# Nanobody substitutions against an (S)-ureidoglycine aminohydrolase cupin domain-containing protein

An exposed strand edge needs partners for its backbone hydrogen bonds, while the loops beside it mix nonpolar and charged side chains. How can one binder suit both? That is the problem at this site on an (S)-ureidoglycine aminohydrolase cupin domain-containing protein from leotiomyceta.

Target sequence: MPESQPNPTGSDEPSEVPFGKWDSFSWEEFPAWEGTKAIMFRSPDGKRVAGAFRESATATMTYPCDEFSYVTAGWIKAHVHGGETFTLKIGDCVYFTKGQTVDFECSEDYANVSVFLGSEPVTIV

Starting nanobody: DVQLVESGGGLVQPGGSLRLSCAASGFTDEIYQMGWFRQAPGKEREFIGSILVNIPVYFYAVSEKGRFTISRDNSKNTLYLQMNSLRPEDTAVYYCAAKVDEWSSEWDYWGQGTLVTVSS

Predicted complex (target, then binder):
């Protein structure tokens, strides 16, 4: 039986369902975020993307789509413009919605698994 | 090819503000990311911050967050750097840079720079 079956090219065929340990995927460079990414799934229309991410850049982002994240390593501090500031650690989840602007700062070992959901094809990852 | 031209540098008193501009021309549709760097005399070139061209993501060096703001006018292919609360330590030549390859950490195009002097 396979340990991991990621499907980064996008397919909804029953024989191509991606699965595996979050950190066993094929990691590729993600230089803008000073990190790496491992995409498990991109939907054929590009509007749904799931993967694992390691990042260490300090950034401000206005969300062009929704994101659900689950922290798998380290911590991330988020300041939502007009709202709360909070820190997420291993096991914590967060859901950001399209249009929110967030300042991020994270540990050097920060990692997550995330799902991106867009009304347009997702291009941020 | 892409050409980058910075402007807006000059002499300013401590506590003052400046807005730098970087006009991009040529094959600008290929640009993935634009950023600002600076180099003080005798020092290494230092990253200030950057913006992804088609995605509203901004990256900042931690030490500069809060005083400096990066923005871009997509209709004019112009990158801006708003600098507030300037200090003598901010004296440097400021450079605009552009990256066309998402997969590389190397910056492909550089401007000639604009001098900022912060002095009483």
């Amino acid at each position: 039986m396979p340990e991991s079956q990621p499907n980064p090219t996008g397919s909804d065929e029953p024989s191509e369902v991606p699965f595996g340990k979050w950190d066993s995927f094929s990691w590729e460079e993600f230089p803008a975020w000073e990190g790496t990414k491992a995409i498990m799934f991109r939907s054929p229309d590009g509007k749904r993307v799931a993967g694992a991410f390691r990042e260490s850049a300090t950034a401000t982002m206005t969300y062009p789509c929704d994101e659900f994240s689950y922290v798998t390593a380290g911590w991330i501090k988020a300041h939502v413009h007009g709202g709360e500031t909070f820190t997420l650690k291993i096991g914590d989840c967060v859901y950001f919605t399209k249009g929110q602007t967030v300042d991020f700062e994270c540990s050097e070992d920060y990692a997550n698994v995330s799902v991106f959901l867009g009304s347009e094809p997702v291009t941020i990852v | 090819d892409v050409q980058l031209v910075e402007s807006g540098g000059g002499l300013v008193q401590p506590g003052g503000s400046l807005r730098l501009s970087c006009a991009a021309s040529g094959f600008t549709d290929e640009i993935y990311q634009m950023g600002w760097f600076r180099q003080a005399p005798g020092k290494e070139r230092e990253f200030i911050g950057s913006i992804l061209v088609n995605i509203p993501v901004y990256f900042y060096a931690v030490s500069e967050k809060g005083r400096f703001t990066i923005s871009r006018d997509n209709s004019k292919n112009t990158l801006y750097l708003q600098m507030n609360s300037l200090r003598p330590e901010d004296t440097a030549v400021y450079y605009c840079a552009a990256k066309v390859d998402e997969w590389s950490s190397e910056w492909d195009y550089w401007g000639q720079g604009t001098l900022v002097t912060v002095s009483s």

All structures and binding effects described here come from computational prediction, not laboratory measurement. Residues are numbered sequentially, not by an antibody scheme.

At the start, binder Pro56, Tyr58 and Tyr60, in and just after the CDR2 loop, pair their backbones with target Thr62, Thr60 and Thr58. Each candidate is made from, and compared with, the template, meaning the best design so far.

## p.Gln33Ile

Q: Binder Gln33 in CDR1 grazes target Ala32. How does isoleucine fare there?

A: It comes out far behind in the prediction, and Gln33 stays. No reliable binding pose emerges, so contacts cannot explain the loss.

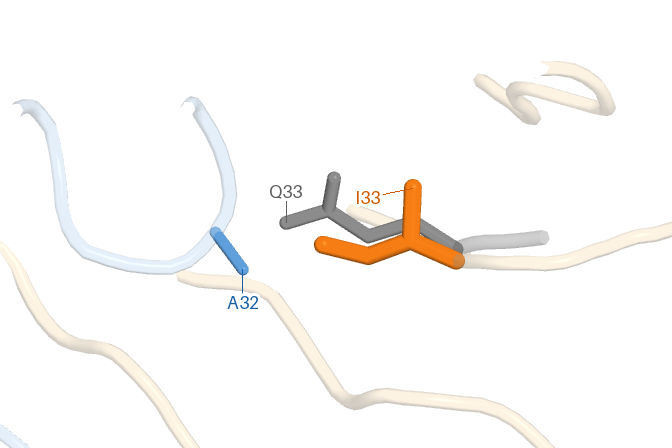
The p.Gln33Ile substitution beside target Ala32, with the old side chain gray, the new one orange and the target blue. Only one of the repeated predictions is pictured each time, with dashes for its possible hydrogen bonds; the text goes by what most predictions agree on, which may be fewer bonds.

## p.Val57Met

Q: Binder Val57 in CDR2 rests against target Trp33 and Met61. What does methionine do?

A: It is predicted to diminish binding sharply and is dropped. The binder's placement becomes uncertain, perhaps because the longer side chain crowds the paired strands.

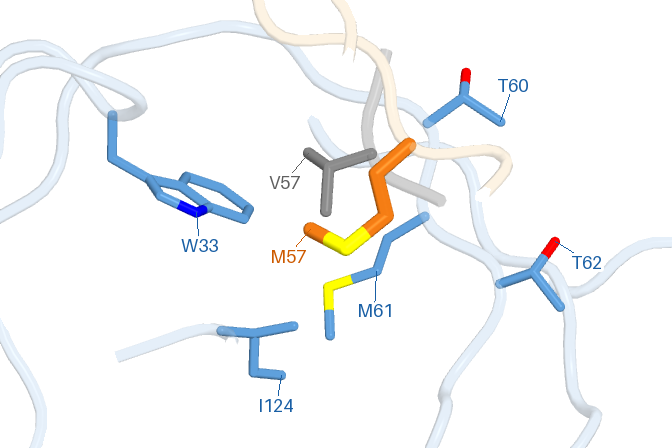
The p.Val57Met substitution with target Trp33, Met61 and Ile124.

## p.Glu102Ser

Q: Binder Glu102 in CDR3 lightly touches target Pro31 and Lys37. What if it becomes serine?

A: The calculation disfavors this candidate, so Glu102 remains. There is no trustworthy pose, but removing a negative charge near target Lys37 may cost some attraction.

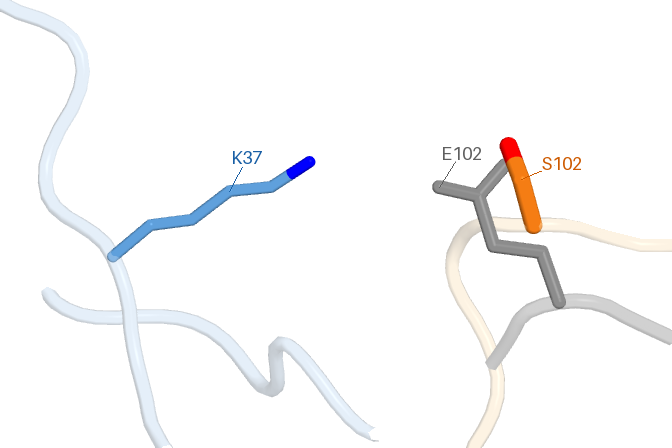
The p.Glu102Ser substitution beside target Lys37.

## p.Val57Tyr

Q: How does tyrosine compare with binder Val57, which meets target Trp33 and Met61?

A: It is predicted to be strongly deleterious, and valine stays. The complex is again uncertain. Methionine and tyrosine are both larger than valine, which suggests limited room.

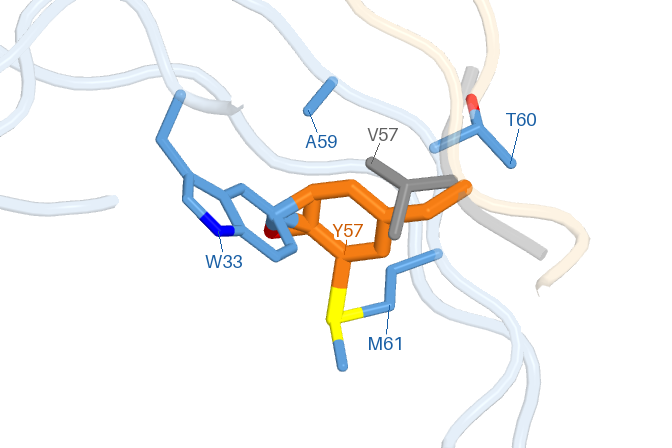
The p.Val57Tyr substitution with target Trp33, Ala59, Thr60 and Met61.

## p.Leu52Ile

Q: Binder Leu52 in CDR2 just brushes target Ala32. What happens with its isomer, isoleucine?

A: The candidate falls far behind in the prediction and is set aside. It has no dependable pose. Branching nearer the backbone might disturb the shape of CDR2.

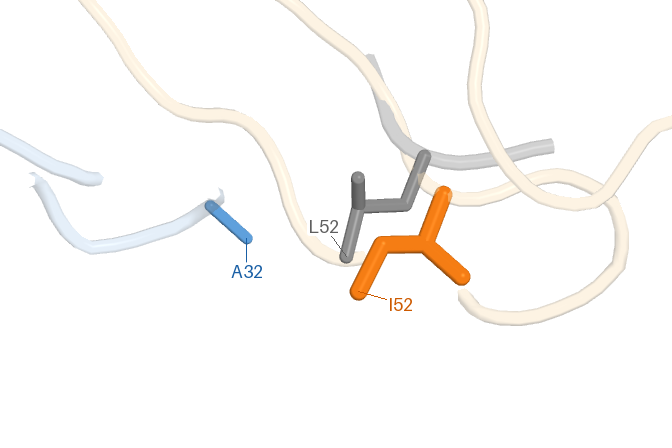
The p.Leu52Ile substitution beside target Ala32.

## p.Tyr58Glu

Q: Binder Tyr58 in CDR2 lies against target Thr60, and their backbones hydrogen-bond. What does glutamate change?

A: It is predicted to boost binding and enters the template. Glu58 keeps the backbone bond without the packing, so the ring appears dispensable. The contacts do not explain the gain itself.

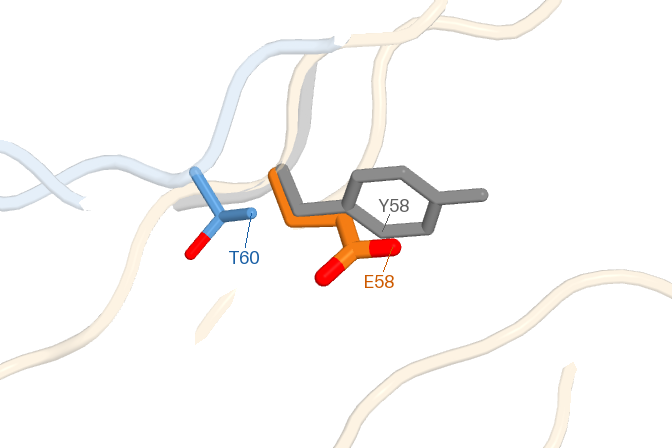
The p.Tyr58Glu substitution beside target Thr60.

## p.Phe59Tyr

Q: Binder Phe59 in CDR2 sits among target Ala32, Trp33, Ala57 and Ala59. What is the effect of tyrosine's added hydroxyl?

A: The calculation strongly disfavors it, and Phe59 stays. No clear pose is found. A hydroxyl may be costly to bury in this nonpolar patch, or may simply not fit.

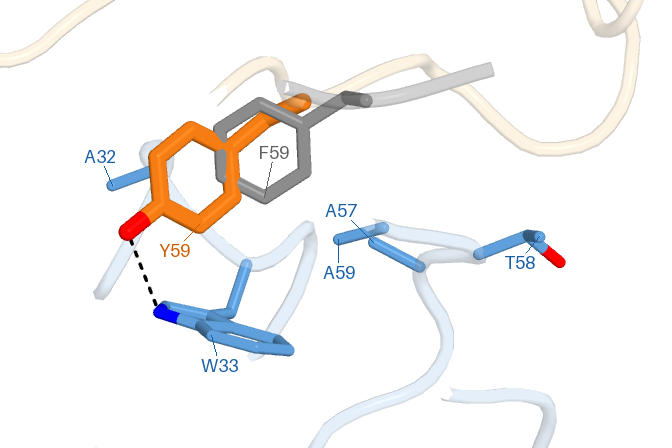
The p.Phe59Tyr substitution among target Ala32, Trp33, Ala57 and Ala59.

## p.Lys99Leu

Q: Binder Lys99 in CDR3 makes glancing contact with target Pro31. How does leucine do?

A: It is predicted to be very harmful, so lysine is kept. The binder cannot be placed reliably, and the faint original contact does not account for so large a loss.

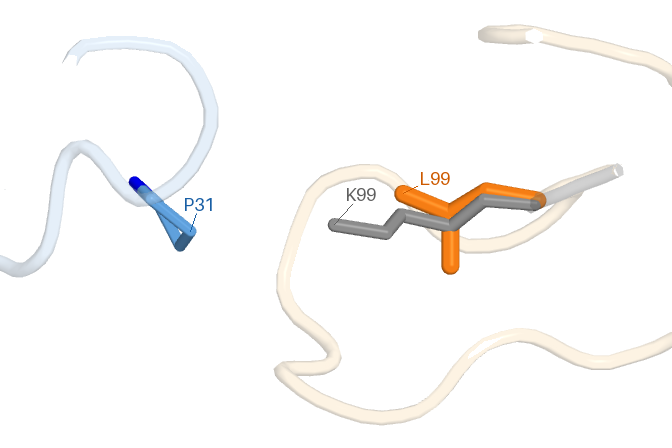
The p.Lys99Leu variant laid onto the earlier design's pose, beside target Pro31.

## p.Phe59Met

Q: What if methionine replaces binder Phe59 against target Ala32, Trp33, Ala57 and Ala59?

A: This candidate comes out far behind in the prediction and is dropped. Its pose is unresolved. Since methionine is also nonpolar, the ring's flat shape probably matters.

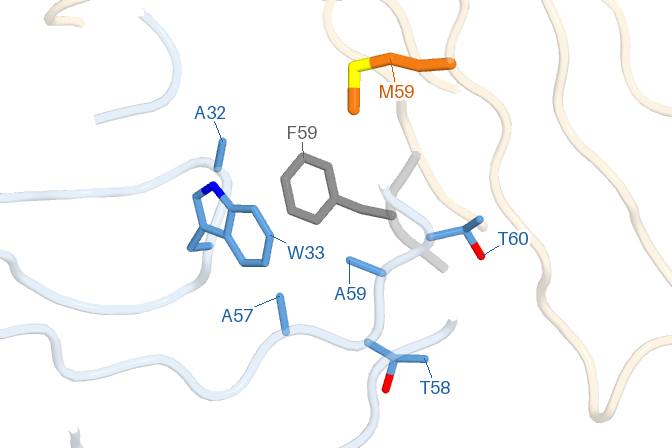
The p.Phe59Met variant laid onto the earlier design's pose, with target Ala32, Trp33, Ala57 and Ala59.

## p.Ser105Tyr

Q: Binder Ser105 in CDR3 grazes target Pro31. How does tyrosine fare?

A: The calculation favors it, and it joins Glu58 in the template. Tyr105 lies against target Pro31 and hydrogen-bonds to target Glu29. Aromatic rings often pack well with proline, and both contacts plausibly contribute.

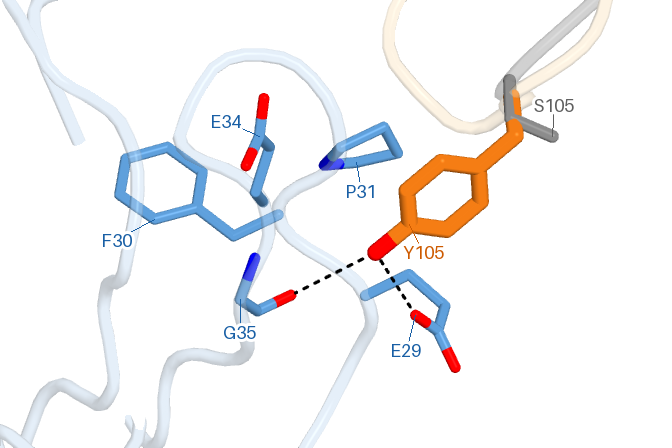
The p.Ser105Tyr substitution with target Glu29, Phe30 and Pro31.

## p.Tyr105Met

Q: Binder Tyr105 now engages target Glu29 and Pro31. What happens with methionine?

A: Binding is predicted to diminish, so tyrosine stays. Met105 still meets target Pro31 but loses the hydrogen bond, while binder Glu102 gains a salt bridge to target Lys37. That apparently does not make up for the missing ring and hydroxyl.

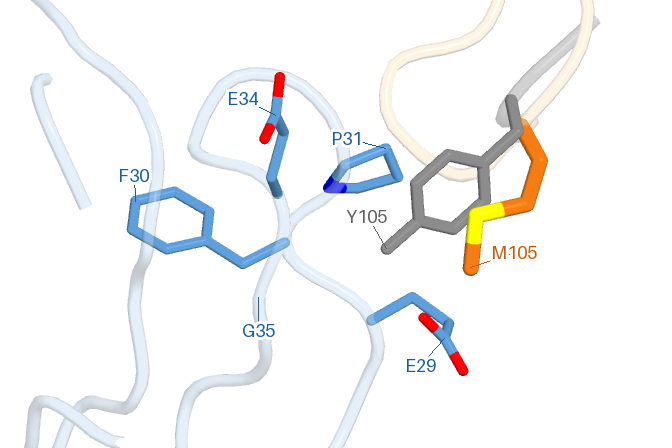
The p.Tyr105Met substitution with target Glu29, Phe30 and Pro31.

## p.Tyr105Phe

Q: Binder Tyr105 covers target Pro31 and hydrogen-bonds to target Glu29. How does phenylalanine compare?

A: It comes out behind in the prediction and is not kept. Phe105 touches both target residues without the hydrogen bond, suggesting that the hydroxyl helps in this template.

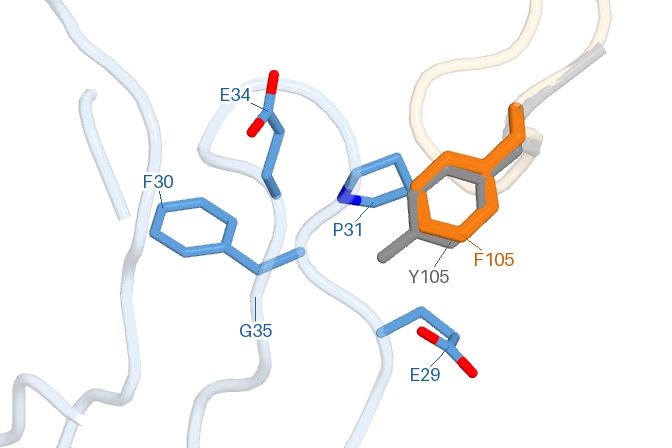
The p.Tyr105Phe substitution with target Glu29, Phe30 and Pro31.

## p.Trp103Ser

Q: In the template, binder Trp103 in CDR3 leans on target Glu28 and Lys37. What does serine do?

A: It is predicted to be beneficial and is carried forward. Ser103 only brushes target Glu29 and Pro31, and binder Tyr105 loses its hydrogen bond to Glu29. These contacts do not explain the gain, though a bulky indole may suit this charged surface poorly.

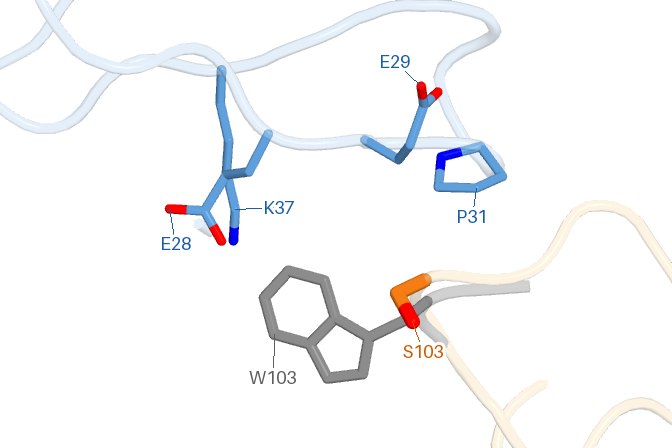
The p.Trp103Ser substitution with target Glu28, Glu29, Pro31 and Lys37.

## p.Tyr32Leu

Q: Binder Tyr32 in CDR1 lightly touches target Ala32. What if it becomes leucine?

A: The calculation strongly disfavors the substitution, and Tyr32 remains. Leu32 makes no consistent contact with the target. Losing so slight a contact explains little, but the ring may support the binder's own loops.

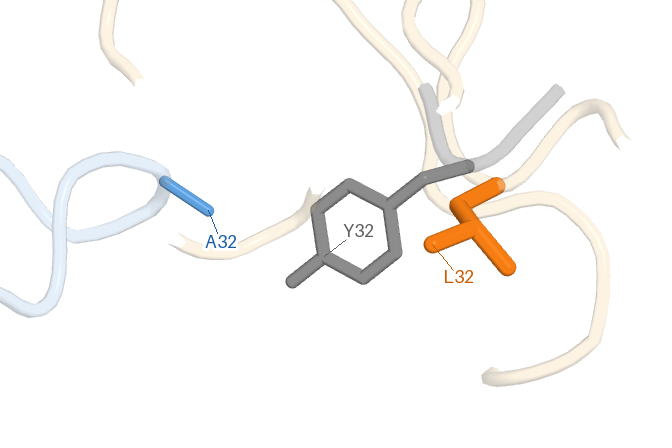
The p.Tyr32Leu substitution beside target Ala32.

## p.Phe59Ile

Q: How does isoleucine fare in place of binder Phe59, amid target Ala32, Trp33, Ala57 and Ala59?

A: It is predicted to be highly deleterious, so phenylalanine stays. No reliable pose emerges. Taken with tyrosine and methionine, this points to a preference for a flat, wholly nonpolar ring.

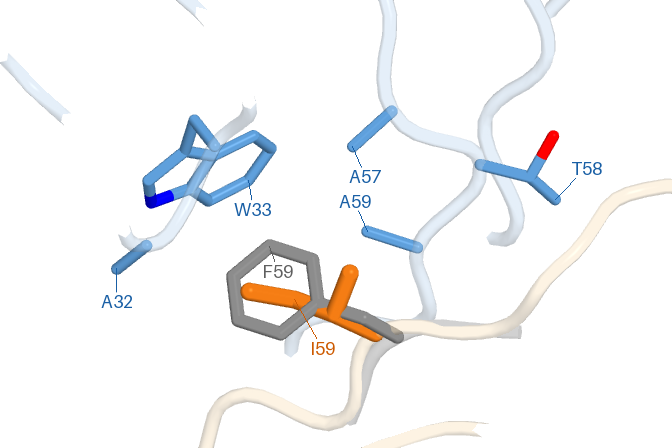
The p.Phe59Ile substitution among target Ala32, Trp33, Ala57 and Ala59.

## p.Ile55Met

Q: Binder Ile55 in CDR2 rests on target Ile124. What does methionine change?

A: The substitution is predicted to be roughly neutral, and the template stands. Met55 also meets target Ile124, apparently supplying similar nonpolar contact.

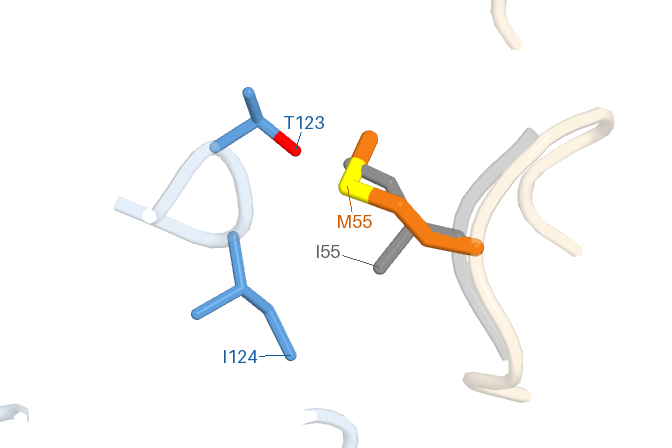
The p.Ile55Met substitution with target Thr123 and Ile124.

## p.Ile55Leu

Q: What if leucine replaces binder Ile55 against target Ile124?

A: It comes out ahead in the prediction and enters the template. Leu55 keeps the same partner, so the contacts leave the gain unexplained. Its branching may fit better than isoleucine's, with less flexibility than methionine.

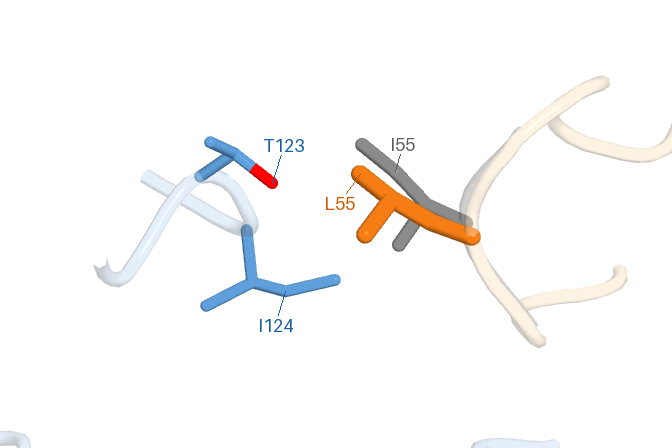
The p.Ile55Leu substitution with target Thr123 and Ile124.

## p.Ile55Leu + p.Tyr58Glu + p.Trp103Ser + p.Ser105Tyr

The best design of the series combines these substitutions. It comes out far ahead of the start in the prediction, and its interface is modelled with confidence.

Final sequence: DVQLVESGGGLVQPGGSLRLSCAASGFTDEIYQMGWFRQAPGKEREFIGSILVNLPVEFYAVSEKGRFTISRDNSKNTLYLQMNSLRPEDTAVYYCAAKVDESSYEWDYWGQGTLVTVSS

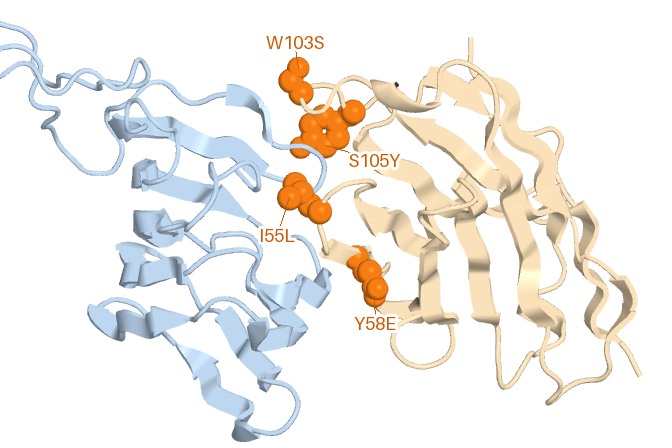
The whole final complex, with the target pale blue, the binder pale orange and side chains that differ from the start as orange spheres.

## What this target wants from a binder

The predictions favor a binder whose Pro56, Glu58 and Tyr60 pair backbones with target Thr62, Thr60 and Thr58, with glutamate preferred to tyrosine at 58. Along this binder strand they favor closely fitted nonpolar side chains: leucine at 55 against target Ile124, compact valine at 57 against target Trp33 and Met61, and phenylalanine at 59 among target Ala32, Trp33, Ala57 and Ala59.

In CDR3, they favor glutamate at 102, which forms a salt bridge with target Lys37 in the final model, serine over tryptophan at 103, and tyrosine at 105 on target Pro31. That tyrosine's hydrogen bond to target Glu29 is absent from the final model, so it does not appear essential.

The predictions argue against larger side chains at binder position 57, tyrosine or aliphatic replacements at 59, and methionine or phenylalanine at 105. They also favor keeping binder Tyr32, Gln33, Leu52 and Lys99. These scarcely touch the target, yet the one substitution tried at each is predicted to be very harmful.